# Designing a minibinder for N-formylglutamate amidohydrolase

Our target, N-formylglutamate amidohydrolase from *Nitrosomonas communis*, had this sequence: MKTQFIAMPMFKADEPGKATESVTVPHVLLVIGIHREELDFGKEVSAMINAEDVAVLTVPEVISGRRLRADQLLQYEHLHQRLYTQLLSHVTEQYMALIDLHTGEDQNGPKADFFCADQALREQLEKRIHGDANLLDQRVRLIPLDTPGLLHVVTVIPEAIWNNSDFRYIGLEIYLPETKAGRIAACHLTNYLIDIIADCFRD

We began with this 79-residue minibinder: MFDGKEFLEEIRDTLERYLASGKYPEALNRDARRLLRDARRLLRRIDRIGEMDIESMIELGKIIRKLKPILRRVEAADQ

This is the structural model for those sequences.
Amino acid sequence: MKTQFIAMPMFKADEPGKATESVTVPHVLLVIGIHREELDFGKEVSAMINAEDVAVLTVPEVISGRRLRADQLLQYEHLHQRLYTQLLSHVTEQYMALIDLHTGEDQNGPKADFFCADQALREQLEKRIHGDANLLDQRVRLIPLDTPGLLHVVTVIPEAIWNNSDFRYIGLEIYLPETKAGRIAACHLTNYLIDIIADCFRD
Amino acid sequence: MFDGKEFLEEIRDTLERYLASGKYPEALNRDARRLLRDARRLLRRIDRIGEMDIESMIELGKIIRKLKPILRRVEAADQ
Repeated sequence: MKTQFIAMPMFKADEPGKATESVTVPHVLLVIGIHREELDFGKEVSAMINAEDVAVLTVPEVISGRRLRADQLLQYEHLHQRLYTQLLSHVTEQYMALIDLHTGEDQNGPKADFFCADQALREQLEKRIHGDANLLDQRVRLIPLDTPGLLHVVTVIPEAIWNNSDFRYIGLEIYLPETKAGRIAACHLTNYLIDIIADCFRD
Repeated sequence: MFDGKEFLEEIRDTLERYLASGKYPEALNRDARRLLRDARRLLRRIDRIGEMDIESMIELGKIIRKLKPILRRVEAADQ
């Protein structure tokens, strides 16, 4: 049998602003480690988060994002659907947005793709990113996840996650170069982009 | 997430393997040959452009959607 069952224990999130009393309730949830190869980078990003309105949820190392065989696609989708179904119960009503952090490899990186189905949010992000002088030389691209034919299956994310009416989903794919300097730059870029996303939900 | 081009190459290789095996009914082989042509065409496009653009992501999605019934038929035949 090739079906894998994944039991997902809930990990306690690192709480932003622990050293200060904050009146801000976290309303953005950052998820790291959906694929085990992505967890270390996610932890590096999490350590740099200083936004009081961002909580972090760490997923145990259970699914690999590498060397997917085509004949394992159905099982891979099933595993992801089960994982994201368990995750959905952790996106409680306080959260207005879910940032799903993933990584890829690109020696010309760091680069970023935002996978976002909500048109209004994409327009806000577009304006903030392309108006930001600190991002002028950065490849940051927005992918309209609601495009007919653009498959959640390429990302293996169920519609209940990417098209949920109770919160906005942002898949954030960061393409990492192999160099140490490039990885550090990617971590700073990621933290910067997370803050831009969070700012869209600050009333 | 997985590399879309890398996965498309894996799809091509898998379909070639199915066809070379001689194990499957001709109806399945016809579907596999059609999808293999689509996969090869898309790989050439990605190589020409130098990246996975949005159009290529859409085309990959179509290929994956067509792959799923082939995978189910192969699984059934292998039982």

All structures and effects on binding here came from computation, and none was tested at the bench.

Let's look at the site. The binder's N-terminal loop reached the target's His35, Glu38, His102 and Glu173. Its first and third helices lay against the target's Leu68, Ala70, Leu73 and Leu74, with salt bridges to nearby Asp71 and Glu77. The start of the third helix also covered the target's Ile143 and Leu150.

A script chose the mutations, and each candidate was compared with the parent sequence, meaning the best design up to that point.

## 1. p.Met1Gly

The binder's Met1 rested against the target's His102 and Glu173, with its backbone hydrogen-bonded to His35 and Glu38. The predicted interaction benefited from p.Met1Gly, and this candidate became the parent sequence.

Gly1 made backbone hydrogen bonds to the target's Glu38, Glu173 and Thr103, while binder Met57 gained a backbone bond with target Leu151. Removing the methionine side chain may have let the terminus settle among these polar partners.

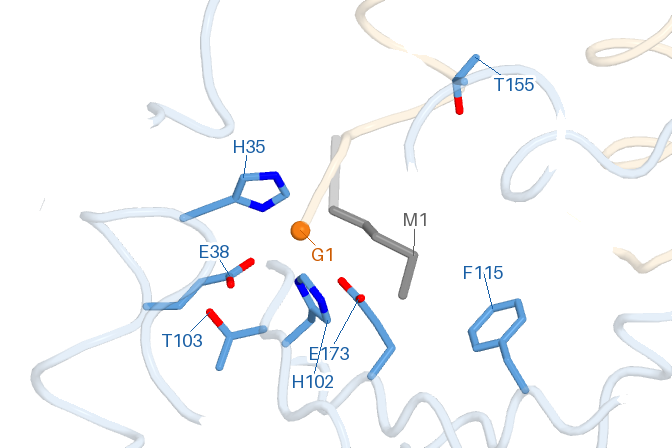
The site of p.Met1Gly near target His35, Glu38, Thr103 and Glu173, with the old side chain in gray, the new in orange and target residues in blue. Only one of the repeated predictions is pictured each time, with dashes for its possible hydrogen bonds; the text counts only contacts that most of the models share.

## 2. p.Phe2Met + p.Phe7Met + p.Leu67Tyr

The binder's Phe2 touched the target's Leu68, Tyr76, Leu151 and Val156, and Phe7 covered Leu68, Ala70 and Leu73. Binder Leu67 only grazed target Ala70 and Leu73. For this candidate, predicted binding deteriorated relative to the parent sequence.

Each methionine retained only target Leu68, while Tyr67 hydrogen-bonded to the backbone of target Ala70. That bond probably could not repay the loss of two broad rings from a hydrophobic surface.

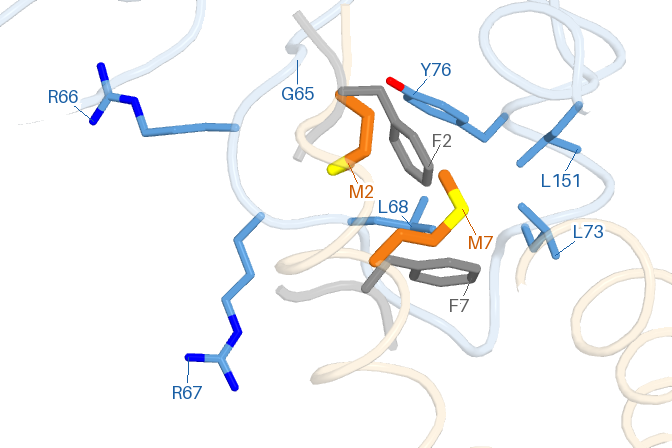
The p.Phe2Met and p.Phe7Met mutations beside target Leu68, Leu73 and Tyr76.

## 3. p.Met52Ile + p.Met57Thr + p.Ile64Met

Binder Met52 made a backbone hydrogen bond to target Arg141, and binder Ile64 touched target Thr155. Binder Met57 nestled among the target's Phe115, Ile143, Leu150 and His152. These substitutions greatly reduced predicted affinity and were discarded.

Ile52 and Thr57 both lost hold of the target, although Met64 found its Leu73, Val153 and Val154. Threonine was plausibly too short and polar to replace Met57, but the mutations shared the outcome.

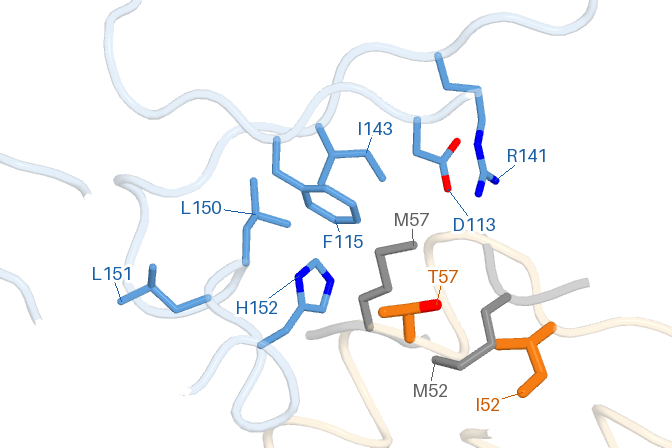
The p.Met57Thr and p.Met52Ile mutations near target Phe115, Arg141, Ile143 and Leu150.

## 4. p.Met57Arg

Here binder Met57, in that same largely hydrophobic patch, changed alone. Relative to the parent sequence, p.Met57Arg seemed to disfavor complex formation in the model.

Arg57 kept target Leu150 and hydrogen-bonded to Tyr175, but lost its other partners and brought positive charge close to target Arg141. Together with the threonine result, this suggested that the position needed both length and nonpolar character.

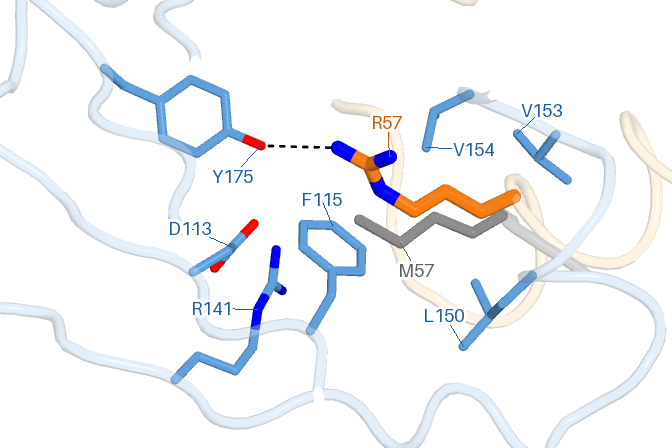
The p.Met57Arg mutation among target Arg141, Leu150 and Tyr175.

## 5. p.Asp3Phe + p.Arg72Leu

Binder Asp3 only brushed target Gly65, and binder Arg72 did little more with target Leu74. When introduced together, these mutations improved predicted binding, and both were carried forward.

The binder repositioned. Phe3 settled among the target's Leu68, Leu73, Tyr76, Val153, Val154 and Val156, while Phe2 moved over to the target's His102 and Phe115. Leu72 leaned on target Leu74. The likely advantage was that neighboring rings now filled separate patches, although neither mutation was tried alone.

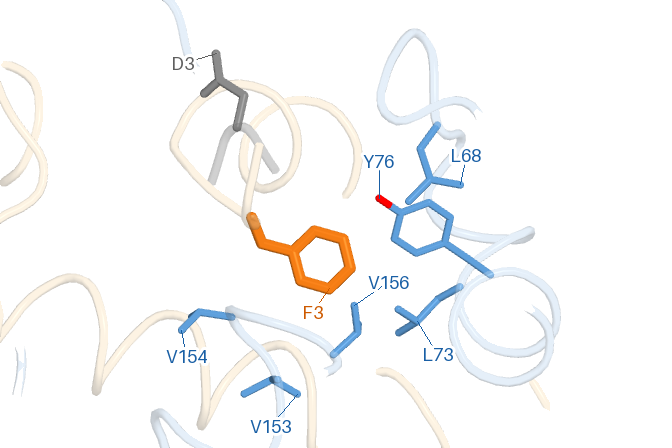
The p.Asp3Phe mutation near target Leu68, Leu73, Tyr76 and Val156, with the old binder laid onto the new pose.

## 6. p.Phe2Ser + p.Ile64Gln

Binder Phe2 now lay against the target's His102, Phe115, Thr155, Ile157 and Glu173, and binder Ile64 against target Leu73 and Val153. The modeled interaction suffered badly with these mutations, so the parent sequence stayed.

Ser2 found no lasting partner, and Gln64 kept only target Leu73. Binder Gly1 and Phe3 lost contacts too, suggesting that the ring at position 2 had helped hold the whole terminus in place.

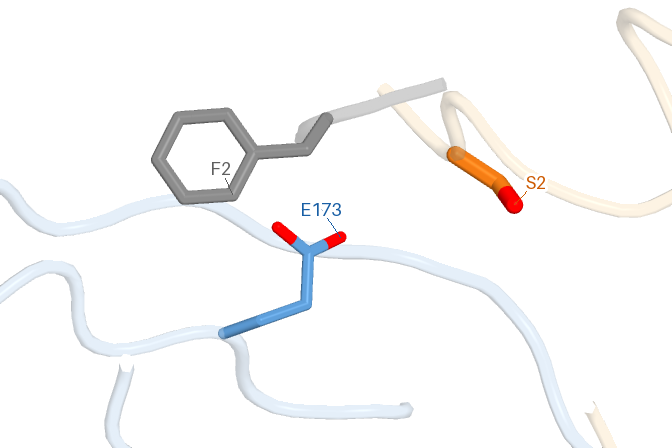
The p.Phe2Ser mutation near target Glu173, with the old binder laid onto the new pose.

## 7. p.Arg65Ser

Binder Arg65, in the third helix, made only glancing contact with target Val153. With p.Arg65Ser, predicted binding persisted essentially unchanged, and the mutation was not kept.

Ser65 did not engage the target. Presumably the arginine had contributed little at this edge of the interface.

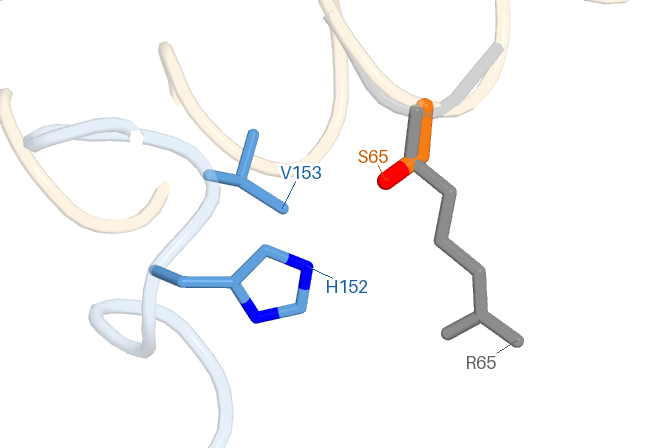
The p.Arg65Ser mutation near target His152 and Val153.

## 8. p.Phe7Ile + p.Arg17Leu + p.Leu60Pro

Binder Phe7 covered target Leu68, Ala70 and Leu73, binder Arg17 formed a salt bridge with target Asp71, and binder Leu60 touched target Val154. These substitutions sharply reduced predicted affinity and were dropped.

None of the new residues held on to the target, the binder moved, and its Phe3 lost much of its packing. Losing a ring, losing a charge pair and putting proline into a helix could each have contributed.

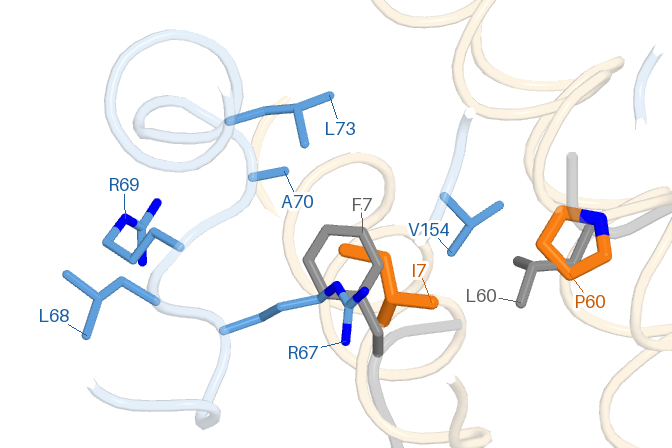
The p.Phe7Ile and p.Leu60Pro mutations near target Leu68, Ala70, Leu73 and Val154.

## 9. p.Ala32Met + p.Met52Phe + p.Leu72Arg

Binder Ala32, in the second helix, was off the interface. Binder Met52 bonded to target Arg141 through its backbone, and binder Leu72 rested on target Leu74. In the model, this combination seemed to favor complex formation, and it became the parent sequence.

Met32 stayed off the interface, Phe52 kept the backbone bond, and the restored Arg72 only skimmed target Leu74. Binder Glu51 even lost its salt bridges to target Lys111 and Arg141. The contacts did not explain this gain.

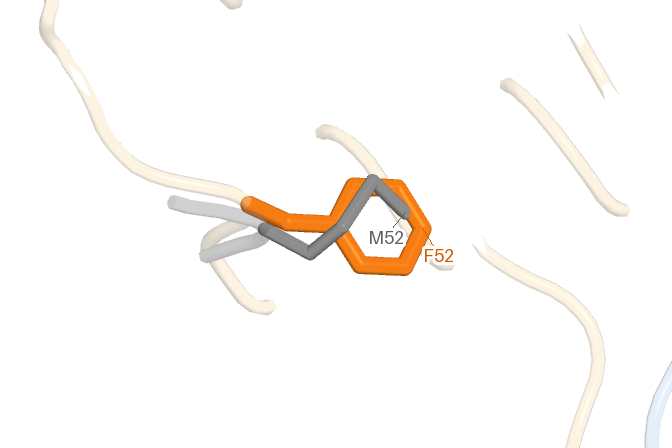
The p.Met52Phe mutation, with no target residue close enough to be drawn.

## 10. p.Phe3Val + p.Phe52Leu

Binder Phe3 sat among the target's Leu68, Leu73, Tyr76 and Val156, while binder Phe52 held the backbone bond to target Arg141. When introduced into the parent sequence, these mutations impaired predicted binding and were set aside.

Leu52 preserved the bond, but Val3 touched only target Val154, and the binder's Arg17 lost its salt bridge. Valine was probably too small to span the patch the ring had covered.

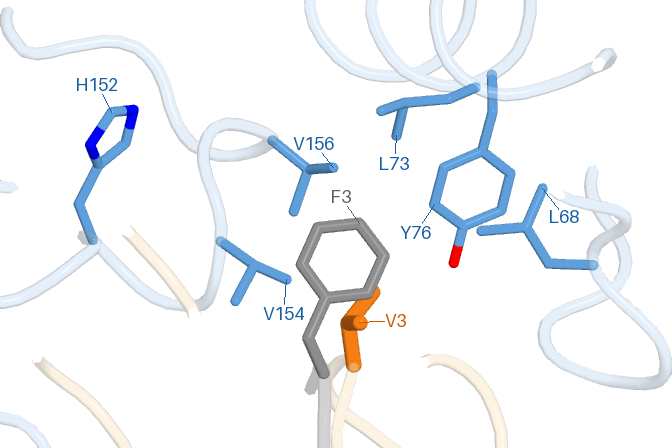
The p.Phe3Val mutation near target Leu68, Tyr76, Val154 and Val156.

## 11. p.Phe2His + p.Tyr18Leu

Binder Phe2 contacted the target's His102, Phe115, Ile157 and Glu173, whereas binder Tyr18 just brushed target Asp71. The predicted interaction suffered heavily, and the parent sequence stood.

His2 merely grazed the target's Val153, Val154 and Glu173, and Leu18 made no lasting contact. Since Tyr18 had touched so little, position 2 was the likelier cause, with a smaller, more polar ring apparently unable to replace phenylalanine.

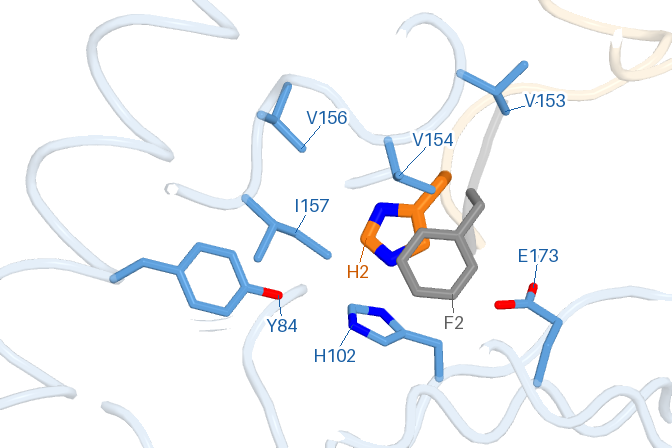
The p.Phe2His mutation near target His102, Val154, Ile157 and Glu173.

## 12. p.Tyr18Arg + p.Leu67His

Both binder residues were peripheral, Tyr18 beside target Asp71 and Leu67 beside target Ala70 and Leu73. Predicted binding deteriorated for this candidate, so neither mutation was retained.

His67 hydrogen-bonded to the backbone of target Ala70. Arg18 only approached target Asp71, and binder Arg17 lost its salt bridge there. The adjacent arginines may have interfered with each other, and again a new hydrogen bond from position 67 was not enough.

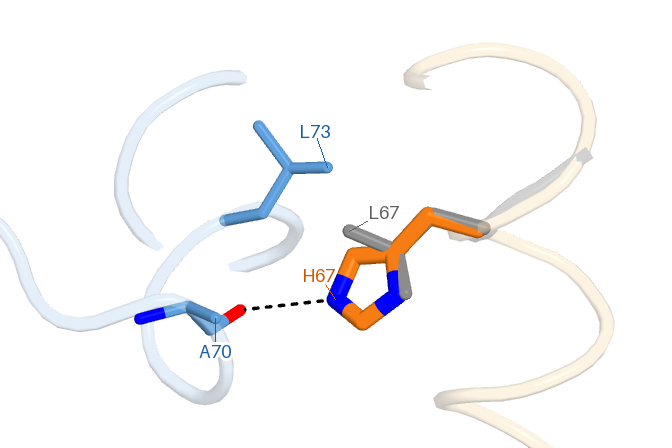
The p.Leu67His mutation beside target Ala70 and Leu73.

## 13. p.Phe7Leu + p.Ile11Leu

In the binder's first helix, Phe7 spanned target Leu68, Ala70 and Leu73, and Ile11 touched target Ala70. These conservative substitutions greatly reduced predicted affinity and were rejected.

Leu11 kept its contact, but Leu7 reached only target Leu68. Methionine, isoleucine and leucine had now all covered less than Phe7. Each came with other mutations, yet the pattern suggested that the broad, flat ring mattered.

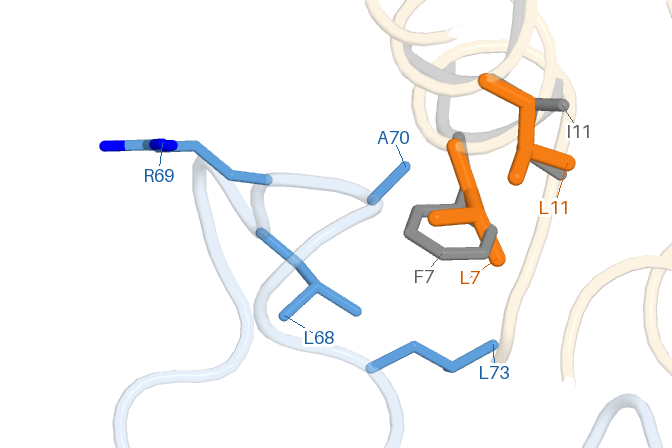
The p.Phe7Leu and p.Ile11Leu mutations beside target Leu68, Ala70 and Leu73.

## 14. p.Gly1Phe + p.Phe2Leu + p.Phe3Arg

Binder Gly1 hydrogen-bonded to the target's His35, Glu38 and Thr103, while binder Phe2 and Phe3 filled their respective patches. Relative to the parent sequence, this candidate seemed to disfavor the modeled complex and was not kept.

The terminus effectively slipped by one residue. Phe1 took the patch around target Phe115 and Ile157, Leu2 took target Leu73, Tyr76 and Val156, and Arg3 made only fleeting contacts. Both patches remained occupied, so the cost may have come from the lost terminal hydrogen bonds and leucine's smaller surface.

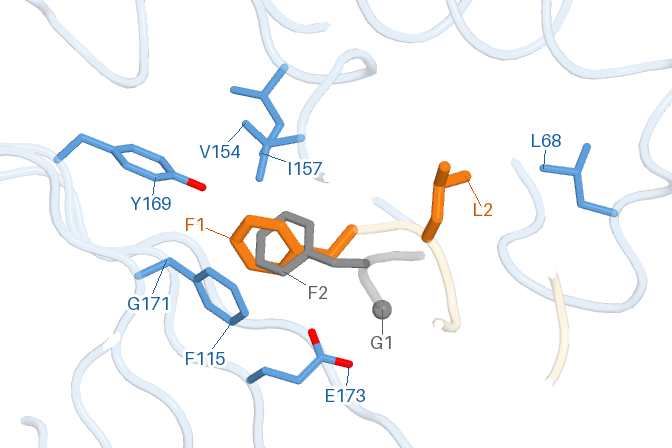
The p.Gly1Phe and p.Phe2Leu mutations near target Leu68, Phe115, Ile157 and Glu173, with the old binder laid onto the new pose.

## 15. p.Gly1His

This time binder Gly1, with its backbone bonds to target His35, Glu38 and Thr103, changed alone. When introduced into this binder, p.Gly1His had no clear effect on predicted binding, and glycine stayed.

His1 kept those bonds and added one from its backbone to target His102. Apparently a side chain was tolerated here when the backbone kept its partners.

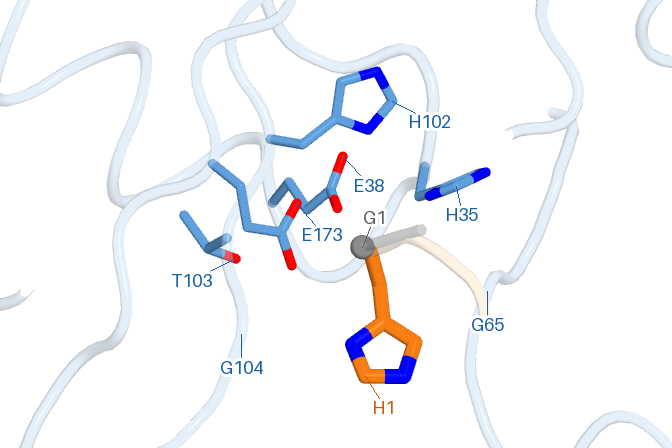
The p.Gly1His mutation among target His35, Glu38, His102 and Thr103.

## 16. p.Ile58Leu

Binder Ile58, in the third helix, rested on the target's Thr147 and Leu150. The predicted interaction was essentially unaffected by p.Ile58Leu, and the parent sequence was retained.

Leu58 touched the target's Gly149 and Leu151 instead, probably an even trade of hydrophobic contacts along the same loop.

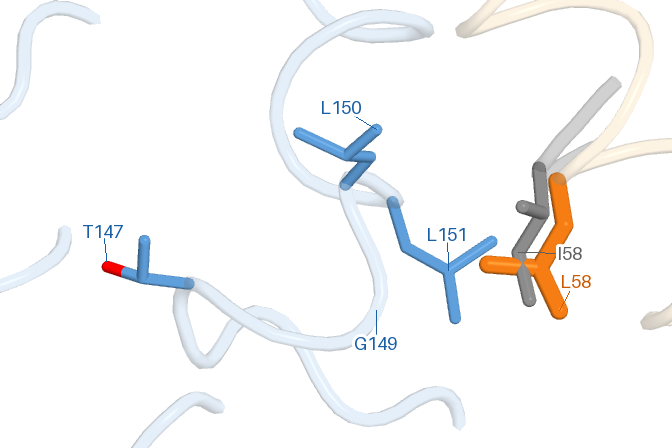
The p.Ile58Leu mutation beside target Thr147, Gly149, Leu150 and Leu151.

## What this target wants from a binder

The best design was candidate 9, which differed from the start by p.Met1Gly + p.Asp3Phe + p.Ala32Met + p.Met52Phe. It had a confidently modeled interface and was predicted to bind far better than the starting design.

Its sequence was: GFFGKEFLEEIRDTLERYLASGKYPEALNRDMRRLLRDARRLLRRIDRIGEFDIESMIELGKIIRKLKPILRRVEAADQ

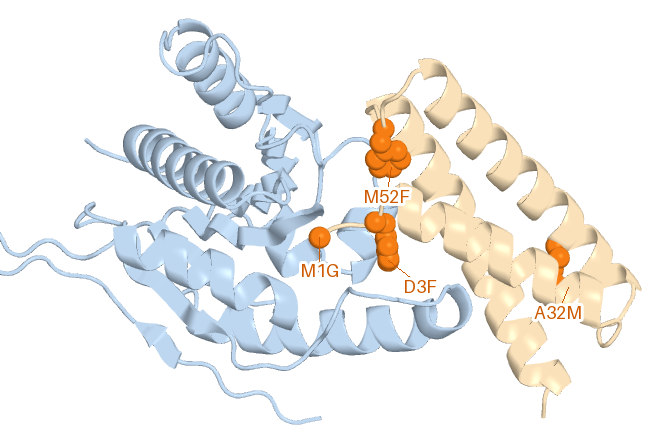
The whole final complex, with the target in pale blue, the binder in pale orange and side chains that differ from the start as orange spheres.

The predictions favored phenylalanine at binder positions 2, 3 and 7. Phe2 lay against the target's His102, Phe115 and Ile157, Phe3 against Leu68, Leu73, Tyr76 and Val156, and Phe7 across Leu68, Ala70 and Leu73. Every candidate that replaced one of them fared worse, though always with other mutations present. At position 1, the models favored a backbone bonded to target Glu38 and Thr103, which glycine and histidine both supplied.

Further along, they favored the long, nonpolar Met57 against target Ile143 and Leu150, with either isoleucine or leucine at 58. The best design also kept binder Phe52's backbone bond to target Arg141, binder Leu71 against target Leu73 and Leu74, and salt bridges from binder Arg17 and Lys68 to target Asp71 and Glu77, respectively.

The predictions argued against shrinking the three rings or making them polar, placing positive charge at binder position 57 near target Arg141, and giving up packing or a salt bridge for an isolated hydrogen bond.